# Side-chain changes in a minibinder against a hemerythrin-like protein

A lone tryptophan marked one end of a mostly helical site on the target, a hemerythrin-like domain-containing protein from Betaproteobacteria. A 64-residue minibinder was varied against this site, and each candidate was compared with the parent sequence, meaning the best design up to that point. All structures and binding effects described here were predicted by computation, and none was measured.

Target sequence: MNMEWQEKYKIGNADIDASQKALFELSSQIASSDDWMTLRPMIVSLFKHMQTQFELEEALMAQVNFPGAQAHAQDHQNLLARLRDRSMDVGKGHMNKKAIVGVTTDWAHRHVVNQDAELAHYLAAWA

Starting binder sequence: MNYFKYSEKDVRAAADGLIAAYKETGSEEARENIYFLLEALYELDRDAYRIFLSVLRANGVYFN

Backbone model:
């Protein structure tokens, strides 16, 4: 799975851009690892980092009165809900890494490309 | 804004499965699965974390 962060994904907020790049890197590491002992802490870190990233974005959207904030935040909740559902799989004796990678891929290739780009365009006019 | 939380029913079901596997096998993998859910719930939903911890204690499963 090729999960490379690109400069064109920047929205122009230094903290969010750095966090986004780190999330791409973590997502790539998870996708390329098969060892559960290595994967466990990375997956917990992924969920925490994604939630923190989305909180930063939502705070910025509120600060700048971004018209698309509600739809954007709803997509955040949908992505987080999918991760939360996958965390329960360990109760069945396994972790569905493919499904977790599916969420991060959807985030990287759809959410970042579409919804974060919309925010970036709005922020460019804000400045 | 918090649109959702872990379901108590789902947490209890996952706990039951994890505890059964741990008591049956004692394996490092079964133990690590319990640690995973403990850490995930602590970070994401403290009410669910407390429920999970309570179920572990009630079944005699203790971790540091």
């Amino acid at each position: 799975m090729n999960m490379e962060w690109q400069e064109k994904y920047k929205i122009g907020n230094a903290d969010i851009d750095a966090s986004q790049k780190a999330l791409f890197e973590l997502s790539s590491q998870i996708a390329s690892s098969d060892d559960w002992m290595t994967l466990r802490p990375m997956i917990v870190s992924l969920f925490k980092h994604m939630q923190t990233q989305f909180e930063l974005e939502e705070a910025l959207m509120a600060q700048v009165n971004f018209p698309g904030a509600q739809a954007h935040a709803q997509d955040h909740q949908n992505l987080l809900a999918r991760l939360r559902d996958r965390s329960m799989d360990v109760g069945k004796g396994h972790m569905n890494k493919k499904a977790i990678v599916g969420v991060t891929t959807d985030w990287a290739h759809r959410h970042v490309v579409n919804q974060d780009a919309e925010l970036a365009h709005y922020l460019a006019a804000w400045a | 804004m918090n649109y959702f939380k872990y379901s108590e029913k789902d947490v209890r079901a996952a706990a039951d499965g994890l505890i059964a596997a741990y008591k049956e096998t004692g394996s490092e993998e079964a133990r690590e699965n319990i640690y995973f859910l403990l850490e995930a719930l602590y970070e994401l939903d403290r009410d669910a974390y407390r429920i999970f911890l309570s179920v572990l204690r009630a079944n005699g499963v203790y971790f540091n």

In the starting model, the binder's N-terminal loop lay against target Q77, L80, R84, S87 and M88. Its second helix crossed a nonpolar surface that included target I43, V44, F47, V90 and M95, and formed salt bridges to target R40 and K48.

## 1. Y6Q/N33W/F36W

The combination Y6Q/N33W/F36W was far less likely to bind, by the model, and was discarded. In the parent sequence, binder Y6 and N33 had hydrogen-bonded to target S87 and W36, respectively, while binder F36 lay among target I43, V44, V90 and M95. The candidate could not be placed reliably on the target, so its contacts were unknown, and no single change could be blamed.

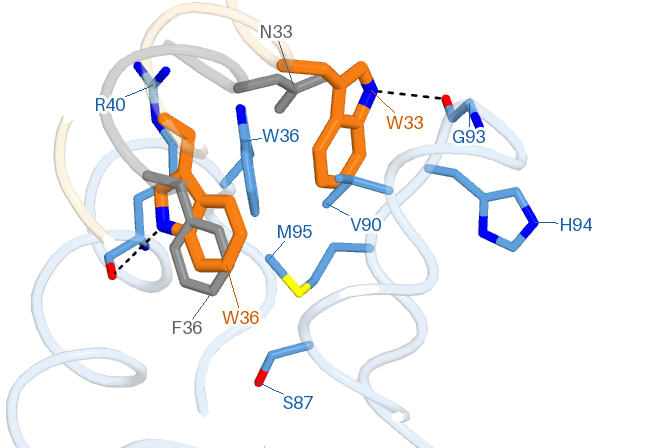
Binder F36W and N33W near target W36, R40, V90 and M95, with old side chains in gray, new ones in orange and target residues in blue. Throughout, dashed lines are the polar contacts of just the one model drawn; the text goes by what most predictions agree on, which may be fewer bonds.

## 2. Y6W

With Y6W, in the binder's N-terminal loop, the modelled interaction got stronger. Tryptophan preserved the tyrosine's packing against target R84 and M88 and its hydrogen bond to S87, and also reached target F47. The larger ring probably covered more nonpolar surface while still offering a hydrogen-bond donor. This candidate became the parent sequence.

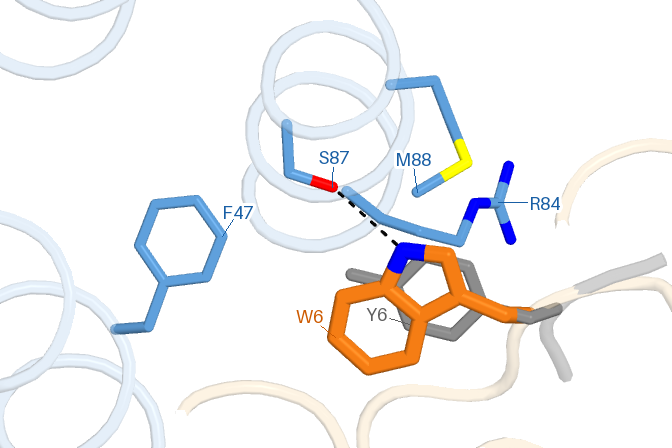
Binder Y6W beside target F47, R84, S87 and M88.

## 3. L37M

L37M, in helix 2, made the modelled interaction much weaker. Leucine had rested on target M88, whereas methionine met target V90. Binder K5 also lost its backbone hydrogen bond to target R84, and binder W6 lost its packing on that arginine and its bond to target S87. The branched leucine, which was retained, may have helped to seat the loop.

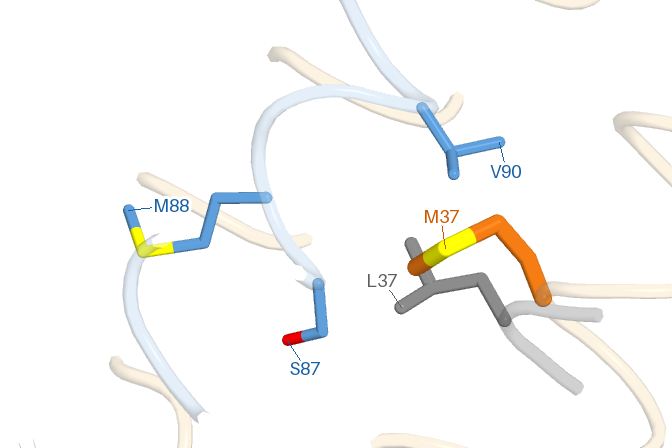
Binder L37M with target S87, M88 and V90.

## 4. E32Q/A40M/N59H

The candidate carrying E32Q/A40M/N59H was more likely to bind, by the model. In helix 2, binder Q32 stayed against target M37 and replaced a salt bridge to target R40 with a hydrogen bond. Binder A40 had only grazed target V44, but methionine lay against V44, F47 and S87. Position 59, in helix 3, made no lasting contact in either form. Better filling at position 40 was a plausible explanation, although the changes were not separated. All three were carried forward.

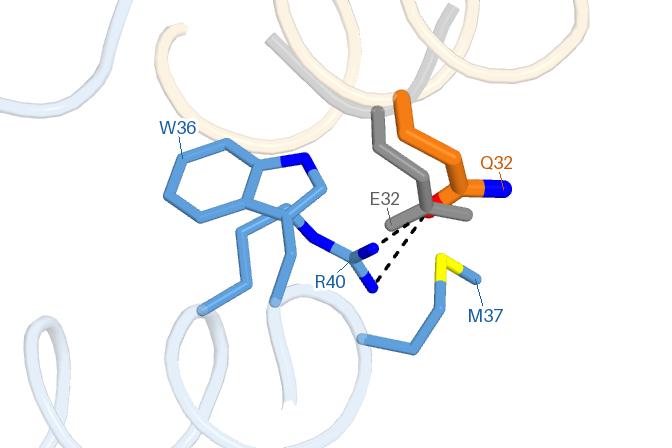
Binder E32Q near target W36, M37 and R40.

## 5. W6Q

After W6Q, the modelled interaction became far weaker. Glutamine still touched target R84 and M88, but lacked the contact with F47 and the hydrogen bond to S87. Binder Y3 also came away from target Q51, F54 and E55, suggesting that the ring at position 6 supported the wider loop. Tryptophan was kept.

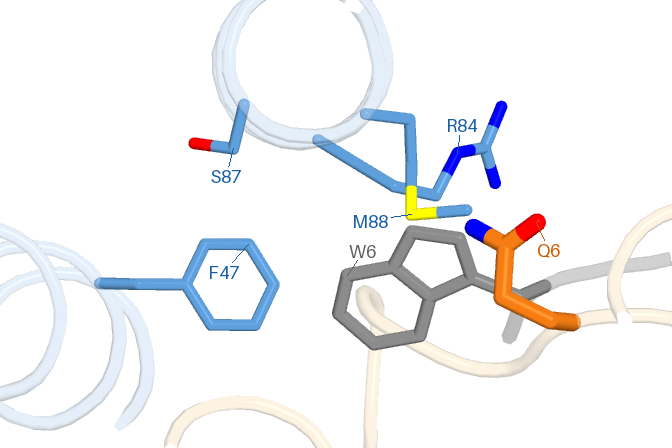
Binder W6Q with target F47, R84, S87 and M88.

## 6. W6I

W6I left the binder much less likely to bind, by the model, and was rejected. Of the tryptophan's partners, isoleucine kept only target M88, and binder F4 lost target L83. Hydrophobicity alone thus seemed insufficient. The two residues that fared best here, tryptophan and tyrosine, both combined an aromatic ring with a hydrogen bond to target S87.

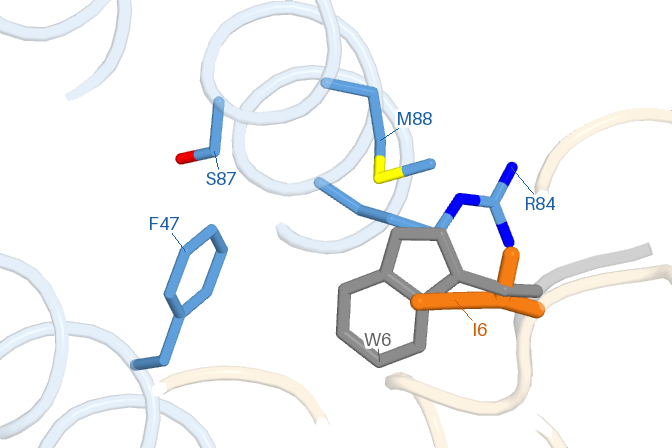
Binder W6I beside target F47, R84, S87 and M88.

## 7. F36W

F36W on its own left the modelled interaction about the same. The binder's new tryptophan kept target R40, I43, V90 and M95, exchanged V44 for S87, and hydrogen-bonded to the R40 backbone. This pocket apparently accepted either aromatic ring, and phenylalanine stayed. The result suggested that F36W alone did not account for candidate 1, although the parent sequences differed.

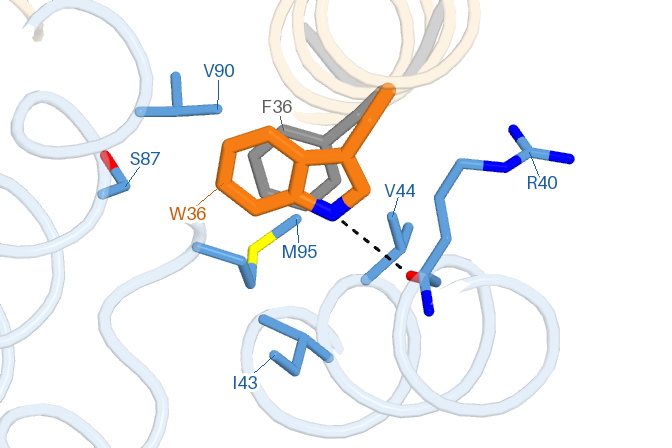
Binder F36W among target R40, I43, V44, S87, V90 and M95.

## 8. M40L

M40L strengthened the modelled interaction. Leucine maintained the methionine's contacts with target V44 and F47 while giving up S87, and a hydrogen bond to target R40 passed from binder Q32 to N33. Leucine suits helices and is less flexible than methionine, so it may have fitted this nonpolar patch at a smaller cost in mobility. The candidate became the new parent sequence.

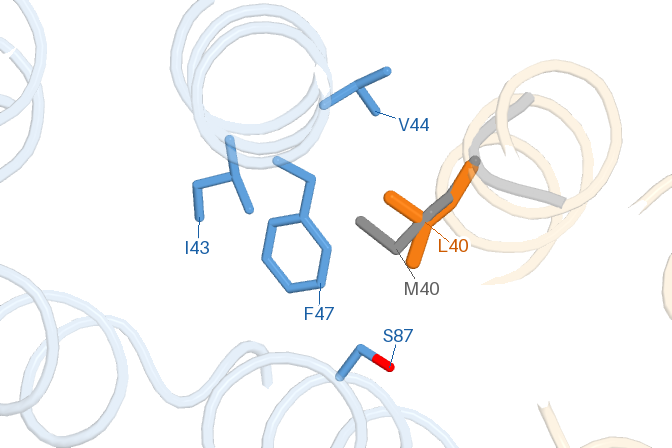
Binder M40L near target I43, V44, F47 and S87.

## 9. D16R

The D16R candidate was about as likely to bind as the parent sequence, by the model, and was not adopted. Neither side chain at this helix 1 position made a persistent target contact, which probably explained why reversing the charge mattered little.

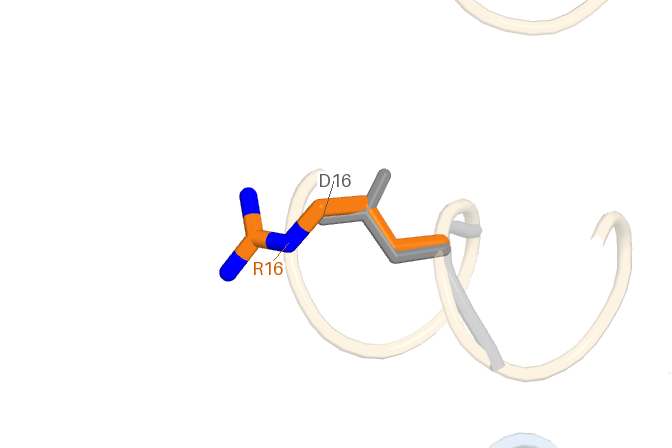
Binder D16R, with no target residue near enough to be drawn.

## 10. L40W

With L40W, the modelled interaction got much weaker. Tryptophan touched target I43, S87, V90 and M95 as well as the leucine's partners, V44 and F47. Meanwhile, binder Y3 lost its contacts with target E55 and E58, including a hydrogen bond. The bulky ring may have shifted the binder, gaining local contacts at the loop's expense. Leucine remained.

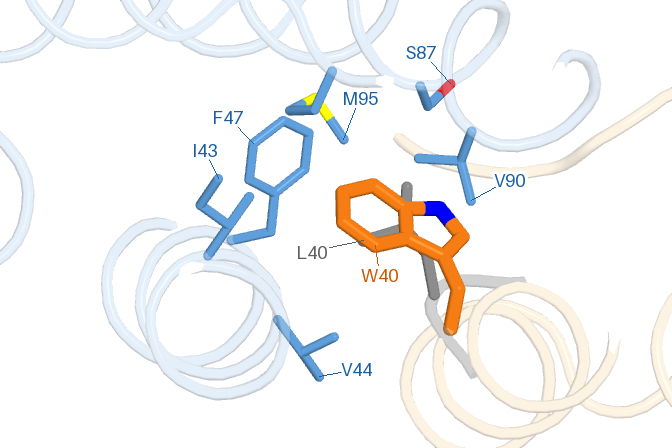
Binder L40W among target I43, V44, F47, S87, V90 and M95.

## 11. D10N

D10N made no appreciable difference to the modelled interaction. Asparagine kept this helix 1 position against target M88 and removed a negative charge close to target D85. That apparent repulsion was presumably minor, and the change was not kept.

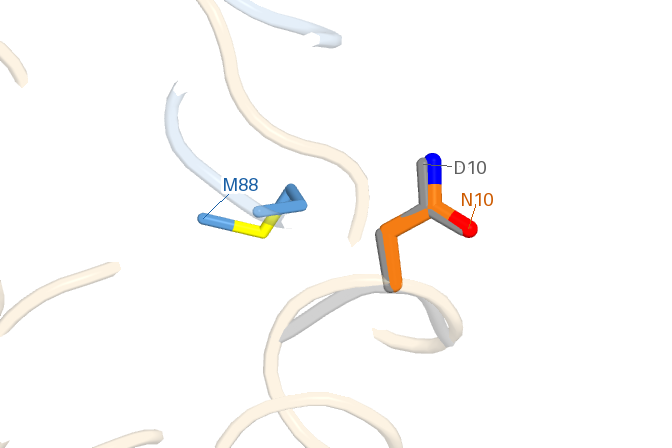
Binder D10N beside target M88.

## 12. F4L/Q32F/F36Q

Together, F4L/Q32F/F36Q made the design less likely to bind, by the model. Binder L4 gained a backbone hydrogen bond to target Q51 but no longer reached L83 or R84. Binder F32 traded target R40 for target W36. Binder Q36 bonded to the backbone of target R40 while losing I43, V44 and V90. The new polar bonds may not have repaid the lost packing, but no change was isolated, and none was retained.

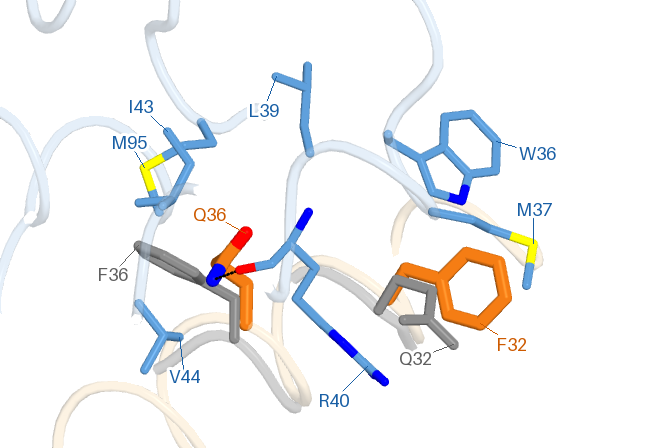
Binder F36Q and Q32F near target W36, M37, R40, I43, V44 and M95.

## 13. E29H

The modelled interaction held roughly steady with E29H, which was not adopted. Histidine, like glutamate, lay against target W36 from the early part of binder helix 2. Target R40 lost its hydrogen bond with binder N33 but gained bonds to binder Q32 and E39, possibly an even exchange.

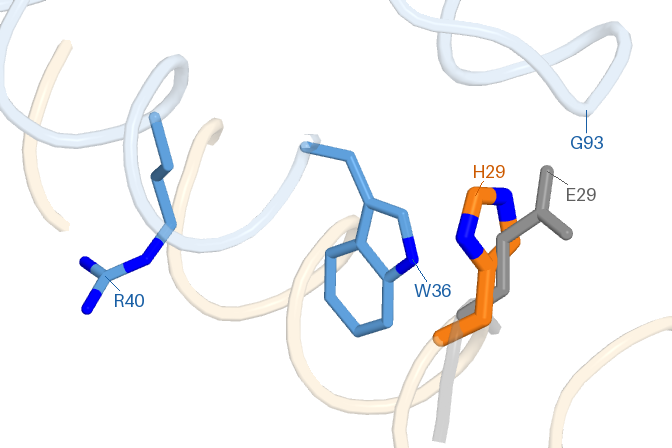
Binder E29H with target W36, R40 and G93.

## 14. E29M

E29M also left the design about as likely to bind, by the model. Methionine preserved the contact with target W36, while binder N33 lost its bond to target R40. A nonpolar partner for the target's tryptophan seemed to offer no advantage, and glutamate stayed.

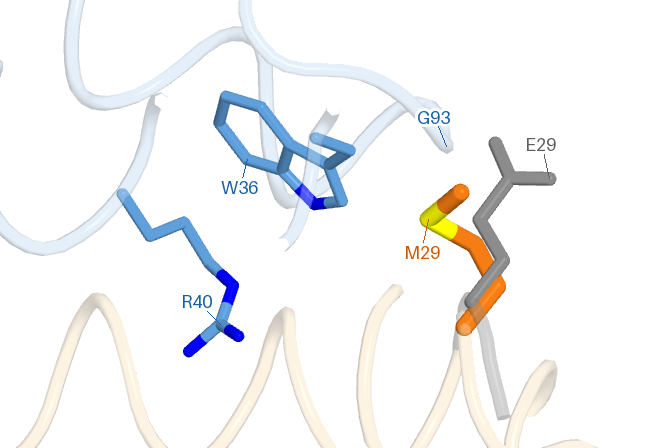
Binder E29M near target W36, R40 and G93.

## 15. L40A

L40A, which restored the starting residue, weakened the modelled interaction and was dropped. Alanine lost target F47 and only brushed V44. Alongside the methionine and tryptophan candidates, this pointed to a preferred size at binder position 40, with alanine probably leaving a gap and tryptophan crowding it.

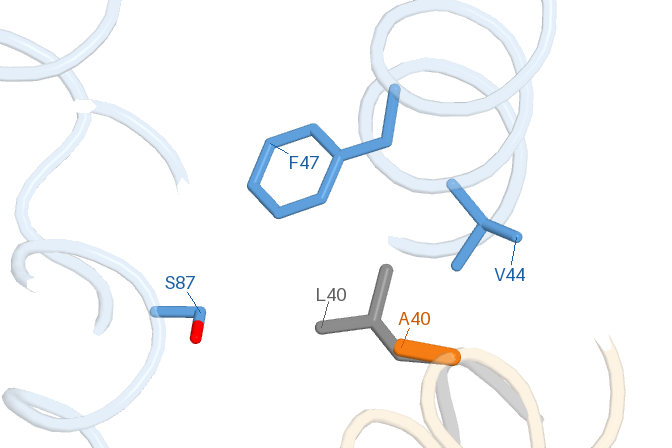
Binder L40A beside target V44, F47 and S87.

## 16. F36I

With F36I, the binder was less likely to bind, by the model. Isoleucine retained target R40, I43 and M95 but fell short of V44 and V90. Since tryptophan had been tolerated, the pocket appeared to favor a broad aromatic face over a short branched chain. Phenylalanine was kept.

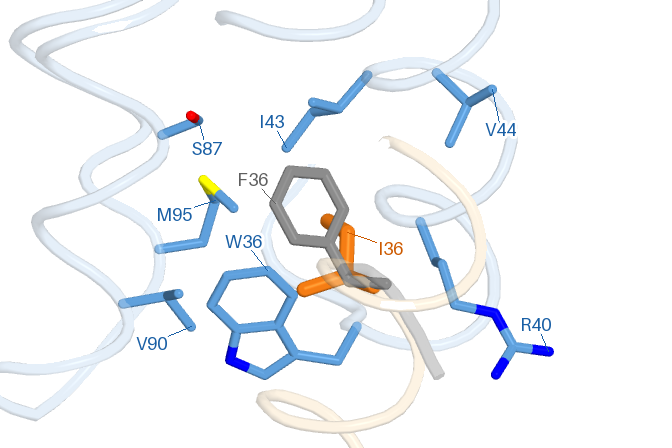
Binder F36I among target R40, I43, V44, V90 and M95.

## 17. E43R

E43R left the modelled interaction essentially unchanged and was not carried forward. The helix 2 glutamate had formed a salt bridge with target K48, whereas arginine only skimmed K48 and V44. In the loop, binder N2 gained hydrogen bonds to target E58 and H76 as binder Y3 lost its bond to E58. Either the salt bridge contributed little or the rearrangement offset its loss.

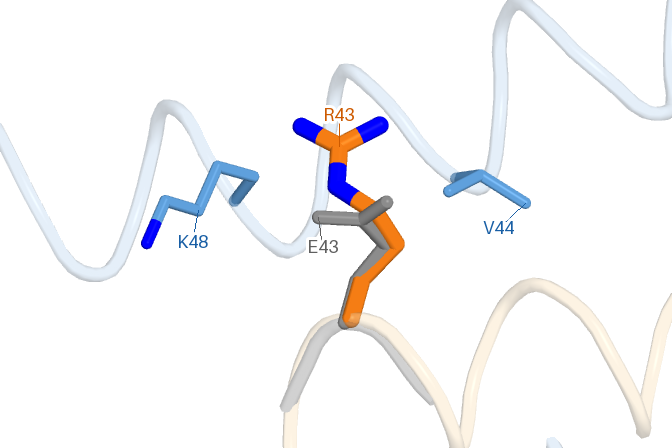
Binder E43R with target V44 and K48.

## 18. E28R/E29L/N33D

By the model, E28R/E29L/N33D was about as likely to bind as the parent sequence, which stayed in place. Binder R28 gained a contact with target M37, and binder L29 scarcely met target W36. Binder D33 remained on target V90 but lost the hydrogen bond to R40, despite its complementary charge. This end of helix 2 seemed permissive, though opposing effects could have cancelled.

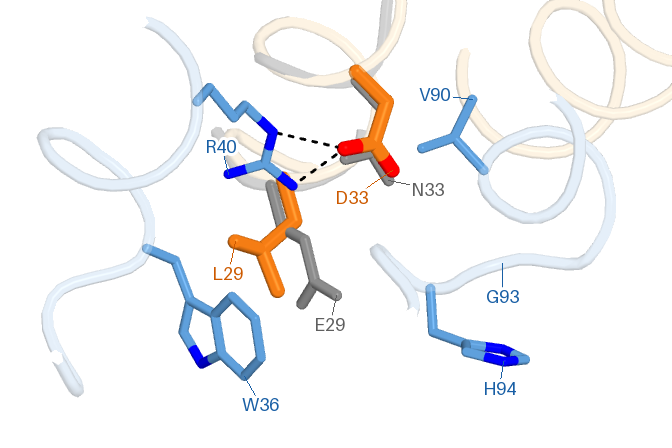
Binder N33D and E29L near target W36, R40, V90, G93 and H94.

## 19. F36I/L37F/L40K

The F36I/L37F/L40K candidate was far less likely to bind, by the model, and was rejected. The original side chains had together covered much of the nonpolar surface, including target I43, V44, F47, M88 and V90. No dependable bound arrangement emerged, so new contacts could not explain the result. F36I had been unfavorable alone, and a charged lysine facing target V44 and F47, or extra bulk at binder position 37, may have added to the cost.

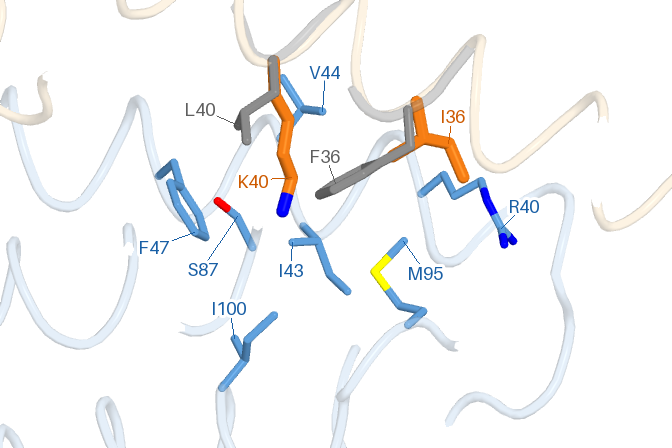
Binder F36I and L40K, laid onto the parent sequence's pose, near target R40, I43, V44, F47 and M95.

## The best design and what the target favored

Candidate 8 was the best overall and was far more likely to bind than the starting design, by the model. It carried Y6W/E32Q/A40L/N59H.

Final binder sequence: MNYFKWSEKDVRAAADGLIAAYKETGSEEARQNIYFLLELLYELDRDAYRIFLSVLRAHGVYFN

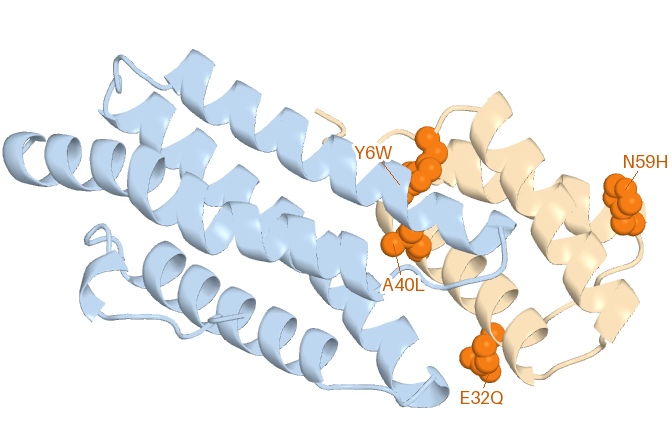
The whole final complex, with the target in pale blue, the binder in pale orange and side chains that differ from the start as orange spheres.

The predictions favored an interface carried by binder positions 6, 36, 37 and 40. Position 6 did best with tryptophan, which spanned target F47, R84 and M88 and hydrogen-bonded to S87. Position 36 suited phenylalanine or tryptophan against target R40, I43, V90 and M95. Leucine was preferred at position 40, against target V44 and F47, and at position 37, against target M88, although methionine was the only alternative tried alone there. Binder Y3 and F4 extended the interface over target Q51 and L80, but their contributions were not isolated.

Changes of charge or polarity at binder positions 10, 16, 29 and 43 brought no predicted gain. The predictions argued against removing the aromatic rings at positions 6 and 36, placing methionine at 37, or using a very small or very bulky residue at 40. Overall, they favored side chains shaped to fit the target's nonpolar surface while leaving the binder's N-terminal loop seated.